# Fitting a helical minibinder to a DUF1579 protein

The starting design was a 94-residue helical minibinder with acidic tails, set against a DUF1579 domain-containing protein from Alphaproteobacteria.

Target sequence: MALYRTFAGIAACLMMAGQFVIAPAHAQSPAPSSPPPPCQSEAFNQFDFWLGTWEVETVTGQTAGENVIQKVEGDCLIKESWTNTAGGTGQSMNFYNPVTDEWRQVWVSAGSIIDYTGGLTESGSMKLEGTITYTGNATSFPFTGEWTPNDDGTVTQHFEQYDPETEEWKAWFTGIYKKKSVKL

Starting binder: DEDEEDEDEEDEDEEPATLEQYEKAREILAELEEDDDEQAFYFMMIQEVQGNRRHQRKLIRELRKKFGDSEGFERLLKQLREMFGDDEDLFGED

The two are predicted to dock like this:
Amino acid sequence: MALYRTFAGIAACLMMAGQFVIAPAHAQSPAPSSPPPPCQSEAFNQFDFWLGTWEVETVTGQTAGENVIQKVEGDCLIKESWTNTAGGTGQSMNFYNPVTDEWRQVWVSAGSIIDYTGGLTESGSMKLEGTITYTGNATSFPFTGEWTPNDDGTVTQHFEQYDPETEEWKAWFTGIYKKKSVKL
Amino acid sequence: DEDEEDEDEEDEDEEPATLEQYEKAREILAELEEDDDEQAFYFMMIQEVQGNRRHQRKLIRELRKKFGDSEGFERLLKQLREMFGDDEDLFGED
Repeated sequence: MALYRTFAGIAACLMMAGQFVIAPAHAQSPAPSSPPPPCQSEAFNQFDFWLGTWEVETVTGQTAGENVIQKVEGDCLIKESWTNTAGGTGQSMNFYNPVTDEWRQVWVSAGSIIDYTGGLTESGSMKLEGTITYTGNATSFPFTGEWTPNDDGTVTQHFEQYDPETEEWKAWFTGIYKKKSVKL
Repeated sequence: DEDEEDEDEEDEDEEPATLEQYEKAREILAELEEDDDEQAFYFMMIQEVQGNRRHQRKLIRELRKKFGDSEGFERLLKQLREMFGDDEDLFGED
């Protein structure tokens, strides 16, 4: 078999004893194919469809605000900066955890804090589940968010909150993200 | 003219709104606006203007322009007074 001929060749190389220069025949420097920069694997790019500067509308076409979604910290973090039409704001930090294989978002605004985790669905949306906390009285409820990339380049963002009284998930907000026009 | 220059100095008595107050506002909005997504939008804006008089005033002007002088809108304003604090410059008395 070919393997035994290979061993004979290796033994011939070893007759040059005392020469370490020969030992690393497999020193075909893997450095050029060495690990990519941090946060560059496919999993870290799963939320990239949300990147951009967006005008956000309700499903009826009313302008809700602007959202700036940027990838920072060497592509390890997606940062959200939201401003509504009345000037109110909120921010979030979004990141993939390679240990748990999950995405996490923490949203903070004057009225609420949302902290949730999840990942891509089979249909290609990003779905996160966790809690919303209202700052006024430190109450929290189960909360979900789902971001869906659409074929026309828009993104649909849909939130739901669990109502323990009715035992139902109820719609909380839906926004349609449209890239801001770059007209000359 | 919607200039909002005077009121940033007077919000020391404002307390953060509770979930119950937000939920009450959404129930009233459902009487004014049939579309669930529009209700949710205004609900979200109310949360995001908490603690800022200038943004609160702009929101209240937008709500008044949208809903006009209706019994339901007056109930909404009453609820917002509980959430933002009773400030005559915010709610416009005529």

All structures and binding outcomes here were computed, and none was measured.

The binder's second helix lay across the target's strands. Its Ala40, Phe41, Phe43 and Met44 covered the area around target Trp172 and Phe173, while its Glu38 hydrogen-bonded to target Thr58 and Thr60, and its Glu48 to target Trp82 and Asn84. The first helix set Leu19 against target Tyr134 and Phe141, and Arg26 against the backbone of target Ala171. The third helix followed the target's Thr85–Gly87 turn.

## 1. E62Q

If given E62Q, the binder was predicted to bind more strongly. Glu62, in the third helix, had only grazed target Thr85. Glutamine hydrogen-bonded to that residue's side chain and backbone and rested against Ala86 as well. An amide can donate a hydrogen bond where a carboxylate cannot, which may explain the fit. This mutant became the current lead.

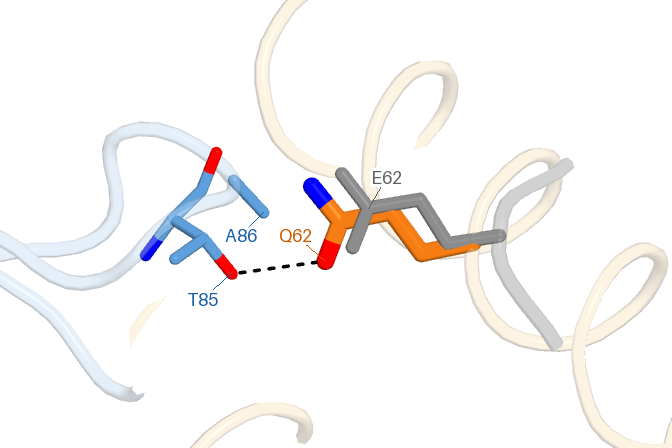
E62Q beside target Thr85 and Ala86, with the old side chain gray, the new one orange and target residues blue. Each close-up shows one of several predicted models, with close polar atoms joined by dashes; only those that persist from model to model count as bonds in the text.

## 2. E15P and E48Q

Versus the current lead, the E15P/E48Q mutant was probably the stronger binder. Position 15, in the leading tail, made no lasting contact either way. Gln48 kept the glutamate's hydrogen bonds to target Trp82 and Asn84 and its contact with Gly88. Removing a charge from the interface may have helped, but the two effects could not be separated. Both substitutions were carried forward.

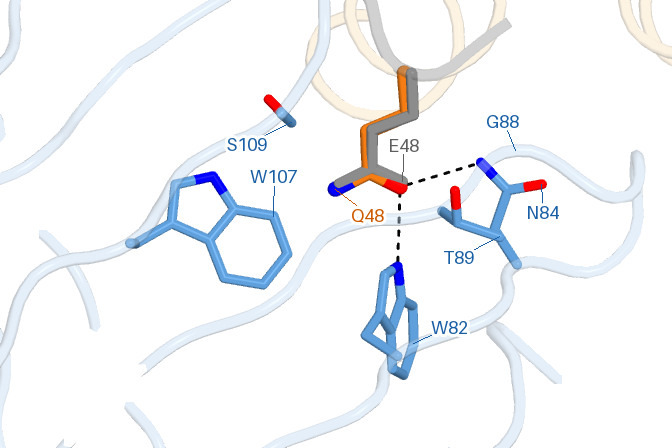
E48Q among target Trp82, Asn84, Gly88 and Trp107.

## 3. A40G

As a result of A40G, predicted affinity rose. Ala40 had leaned on target Trp172, whereas glycine only brushed Trp172 and Phe173. The contacts did not explain the gain, though losing the methyl might have let the helix settle more comfortably over the rings. Gly40 stayed.

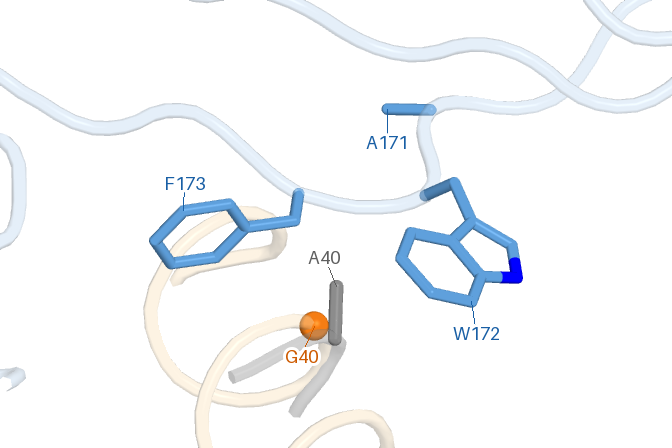
A40G next to target Ala171, Trp172 and Phe173.

## 4. V49T

With V49T, the binder was expected to bind about as tightly. Valine and the similarly shaped threonine both sat at the edge of the second helix's footprint, skimming target Asn84, Ala86 and Gly88. The hydroxyl found no target partner, and the current lead was unchanged.

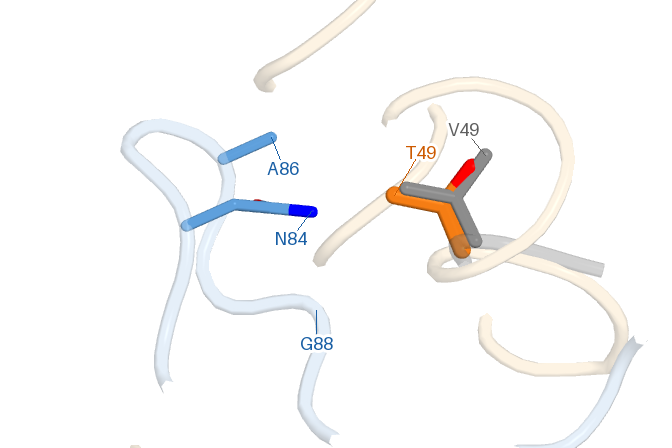
V49T near target Asn84, Ala86 and Gly88.

## 5. Y42V and F43L

Y42V and F43L together produced roughly equivalent predicted binding. The smaller side chains gave up Tyr42's hydrogen bond to target Gln62 and Phe43's contact with target Trp172. Binder Lys66 picked up a bond to target Gln62, perhaps compensating. Neither ring seemed essential, but the pair was not adopted.

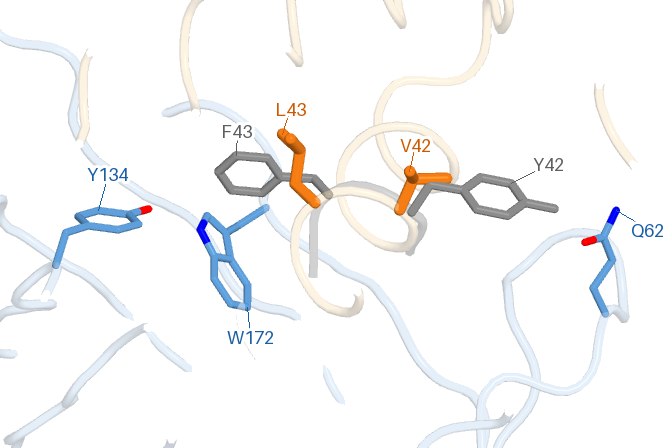
Y42V and F43L with target Gln62, Tyr134 and Trp172.

## 6. E2R

If changed by E2R, the binder was predicted to bind about as strongly. Neither residue engaged the target from this end of the acidic tail, so the charge reversal presumably had little to act on. Glu2 remained.

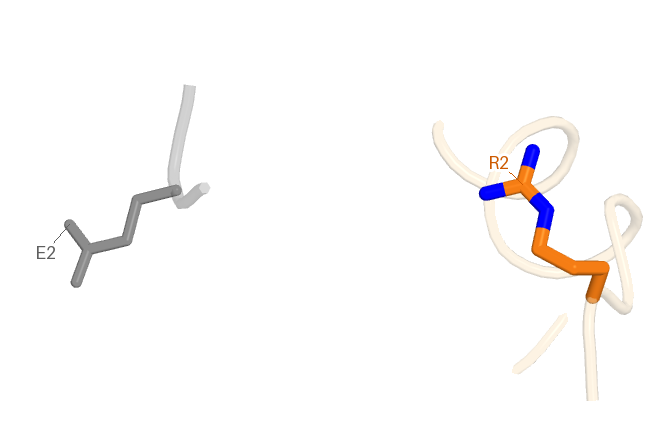
E2R, with the old binder laid onto the new pose and no target residue close enough to draw.

## 7. Q48L

Against the current lead, the Q48L mutant was probably a far weaker binder. It could not be placed reliably on the target. Leucine cannot make Gln48's hydrogen bonds to target Trp82 and Asn84, and leaving those polar groups unpartnered was the likely cost. Gln48 was retained.

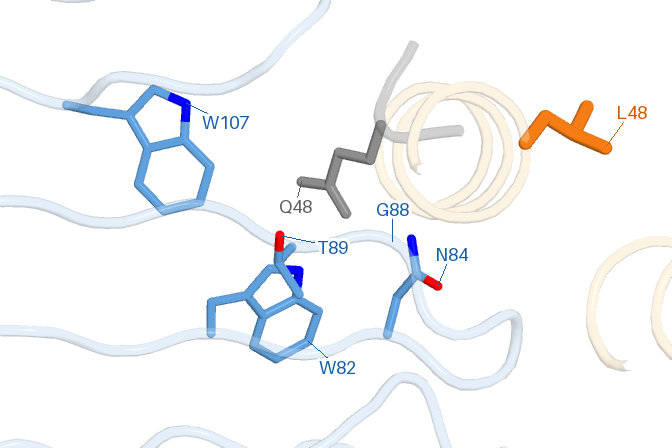
Q48L laid onto the earlier design's pose, near target Trp82, Asn84 and Gly88.

## 8. Q48F and Q62M

Following Q48F and Q62M, much of the predicted affinity was lost. No dependable complex emerged. Both glutamines had made hydrogen bonds, binder Gln48 to target Trp82 and Asn84 and binder Gln62 to target Thr85. The leucine result suggested that the change at 48 could suffice, leaving methionine's share unknown. Both were dropped.

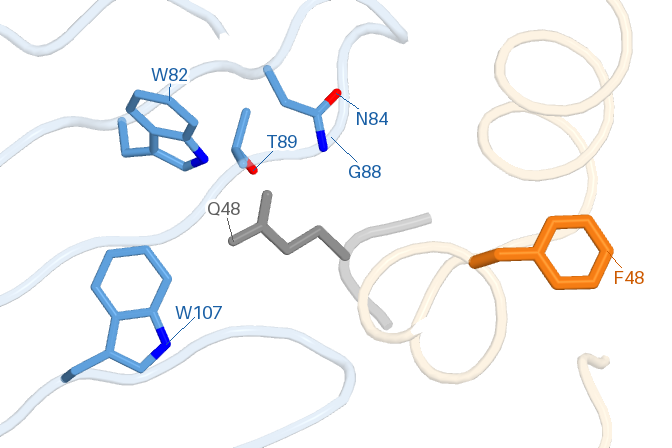
Q48F laid onto the earlier design's pose, near target Trp82, Asn84 and Trp107.

## 9. Y42F

With Y42F, the binder was expected to hold on about as tightly. Removing the hydroxyl ended the hydrogen bond to target Gln62 and left the ring hardly in contact. As with valine here, that bond appeared dispensable. The current lead kept its tyrosine.

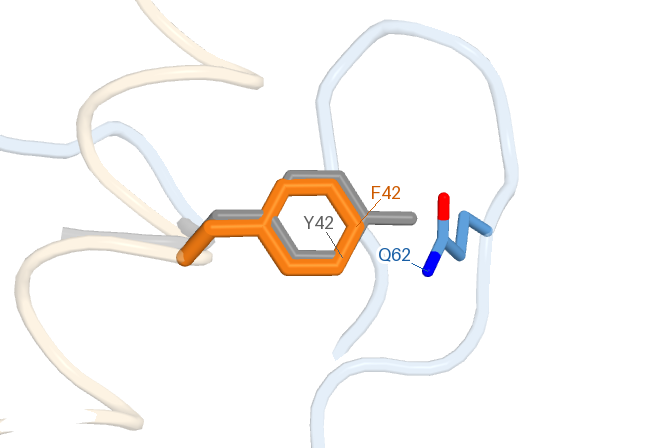
Y42F beside target Gln62.

## 10. F41L and V49T

F41L with V49T produced tighter predicted binding than the current lead. Leu41 met the same target residues as phenylalanine had: Thr58, Gln62, Ala64 and Phe173. Thr49 stayed peripheral, and binder Arg26 gained a hydrogen bond to the backbone of target Trp172. Since V49T alone had been neutral, leucine was the likelier cause, perhaps fitting this patch better than a rigid ring. Both substitutions were kept.

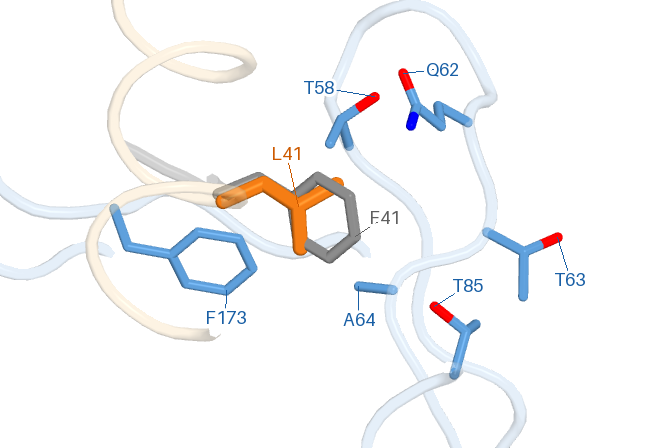
F41L among target Thr58, Gln62, Ala64 and Phe173.

## 11. M45E and D89E

If given M45E and D89E, the binder was predicted to bind far less strongly. Its position on the target became uncertain. Met45 had lain against target Asn84 and Ala86, while Asp89 sat in the trailing tail without lasting contact. A charge forced into methionine's place was the more plausible culprit, though it was not tested alone. Neither substitution was kept.

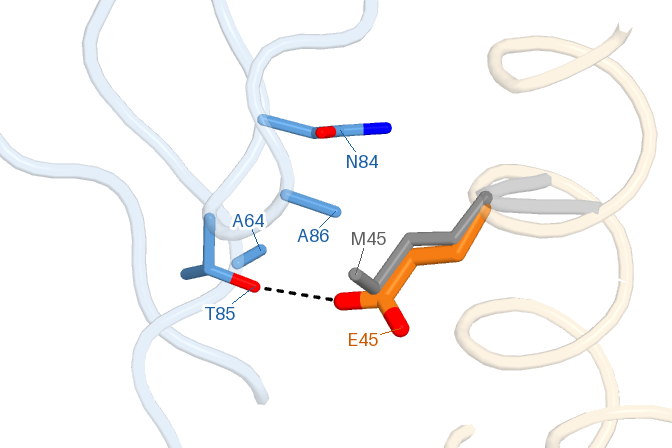
M45E near target Ala64, Asn84, Thr85 and Ala86.

## 12. R26E and E38K

Versus the current lead, the R26E/E38K mutant was probably much the weaker binder. It had no credible modelled arrangement. Arg26 had hydrogen-bonded to the backbone of target Trp172, and Glu38 to target Thr58 and Thr60. The reversals exchanged a donor for an acceptor and an acceptor for a donor, so either could have done the damage. Both were discarded.

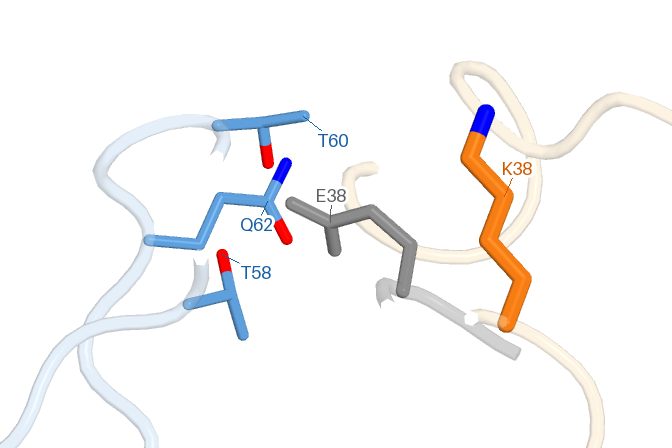
E38K near target Thr58, Thr60 and Gln62.

## 13. E38L and K58R

As a result of E38L and K58R, predicted affinity fell sharply. The binder could not be positioned with confidence. Leucine had no way to replace Glu38's bonds to the two target threonines, while arginine altered a third-helix contact with target Ala86. This mutant alone could not apportion the loss, and it was set aside.

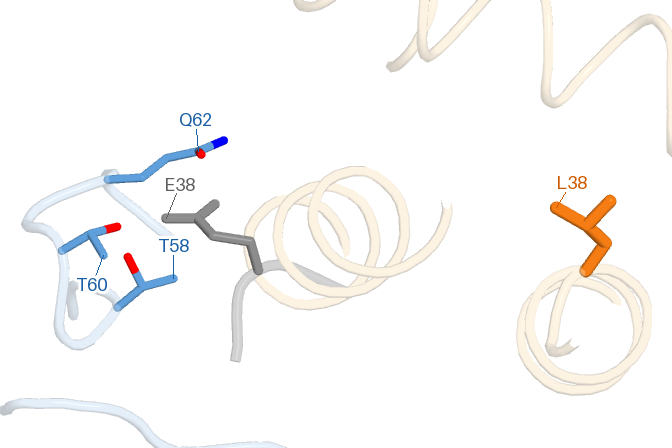
E38L laid onto the earlier design's pose, near target Thr58, Thr60 and Gln62.

## 14. K58R

With K58R alone, the binder was expected to bind less tightly. Arginine still lay against target Ala86, though binder Thr18 lost touch with target Asn137; the contacts offered no clear explanation. This milder loss suggested that E38L had contributed substantially to the previous collapse. Lys58 stayed.

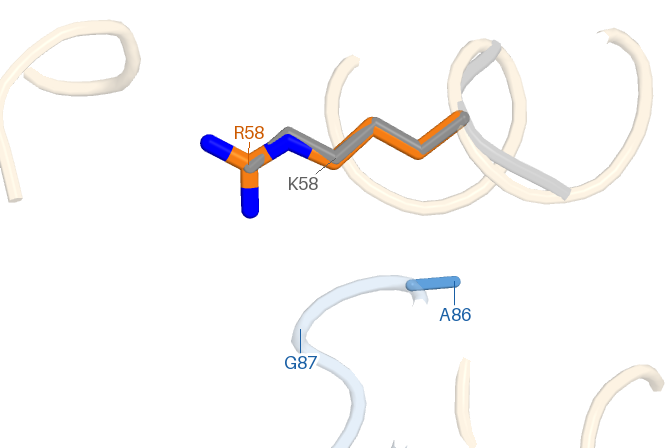
K58R beside target Ala86 and Gly87.

## 15. L19F

L19F produced tighter predicted binding than the current lead. Phenylalanine kept leucine's contacts with target Tyr134 and Phe141, and its backbone gained a hydrogen bond to target Asn137. The larger ring plausibly covered this aromatic patch better and steadied the start of the first helix. The mutant became the current lead.

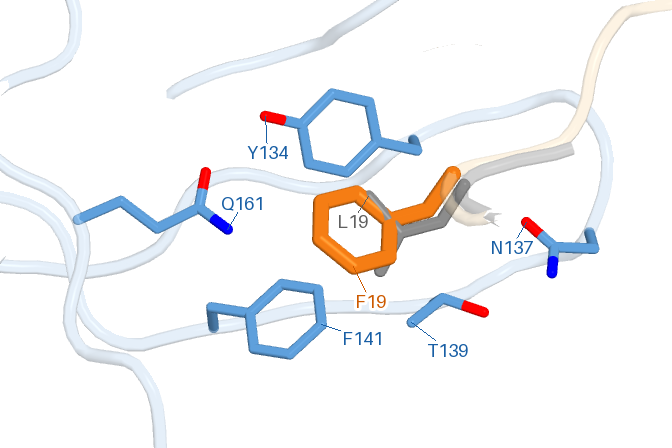
L19F among target Tyr134, Asn137 and Phe141.

## 16. R26M

If altered by R26M, the binder was predicted to bind far less strongly. Methionine lost the hydrogen bond to the target's Trp172 backbone and lay against Tyr134 instead. Binder Phe19 also lost its bond to target Asn137, and binder Pro16 and Thr18 left the same loop. New contacts elsewhere did not compensate, suggesting that arginine helped position the first helix. Arg26 was retained.

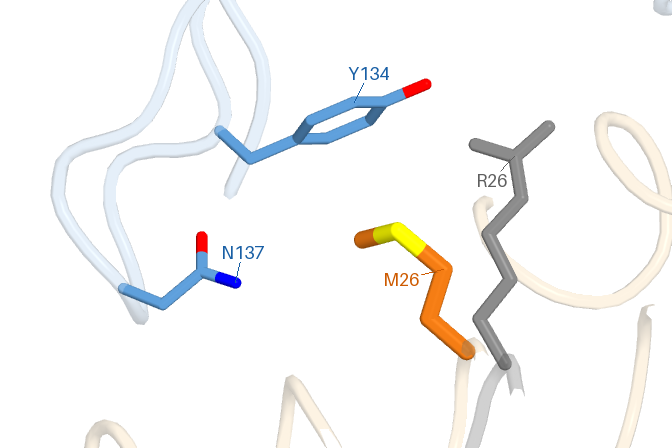
R26M near target Tyr134 and Asn137, with the old binder laid onto the new pose.

## 17. Q48Y

Compared with the current lead, the Q48Y mutant was probably a far weaker binder. No convincing complex was found. Tyrosine has a hydroxyl, but on a long, rigid ring it presumably could not reproduce glutamine's bonds to target Trp82 and Asn84. Gln48 stayed.

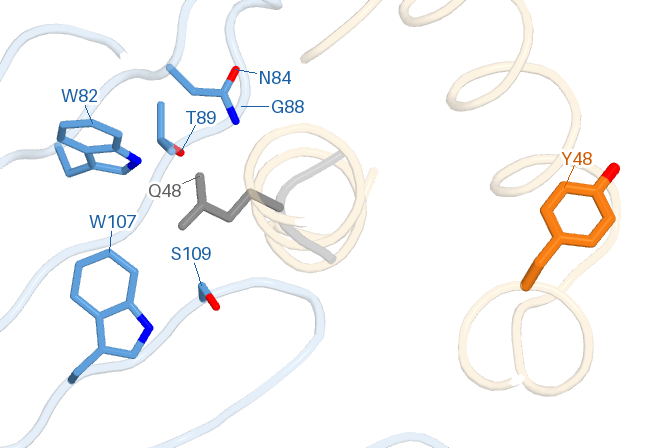
Q48Y laid onto the earlier design's pose, among target Trp82, Asn84, Gly88 and Trp107.

## What this target wants

The best design was mutant 15, carrying E15P, L19F, A40G, F41L, E48Q, V49T and E62Q. It had a confidently modelled interface and was predicted to bind far better than the start.

Final binder: DEDEEDEDEEDEDEPPATFEQYEKAREILAELEEDDDEQGLYFMMIQQTQGNRRHQRKLIRQLRKKFGDSEGFERLLKQLREMFGDDEDLFGED

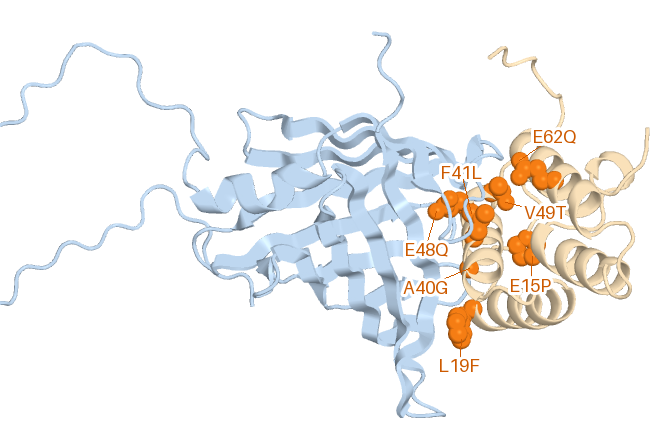
The final complex, with the target pale blue, the binder pale orange and side chains that differ from the start as orange spheres.

The predictions favored precise polar partners around a nonpolar core. Binder position 48 needed a slender hydrogen-bonding side chain for target Trp82 and Asn84, with glutamine in the best design and glutamate also workable. Binder Arg26 suited the target's Trp172 backbone, binder Gln62 suited target Thr85, and binder Glu38 appeared important for target Thr58 and Thr60, although it was never changed alone.

For packing, the predictions favored binder Phe19 against target Tyr134 and Phe141, glycine at 40 beside target Trp172, and probably leucine at 41 and methionine at 45. Binder Met44 also covered target Trp172 and Phe173 but went untested. Binder positions 2, 42, 43 and 49 tolerated the changes tried. The predictions argued against hydrophobic or aromatic residues at 48, methionine at 26 and arginine at 58 and, less certainly, against replacing Glu38 or putting a charge at 45.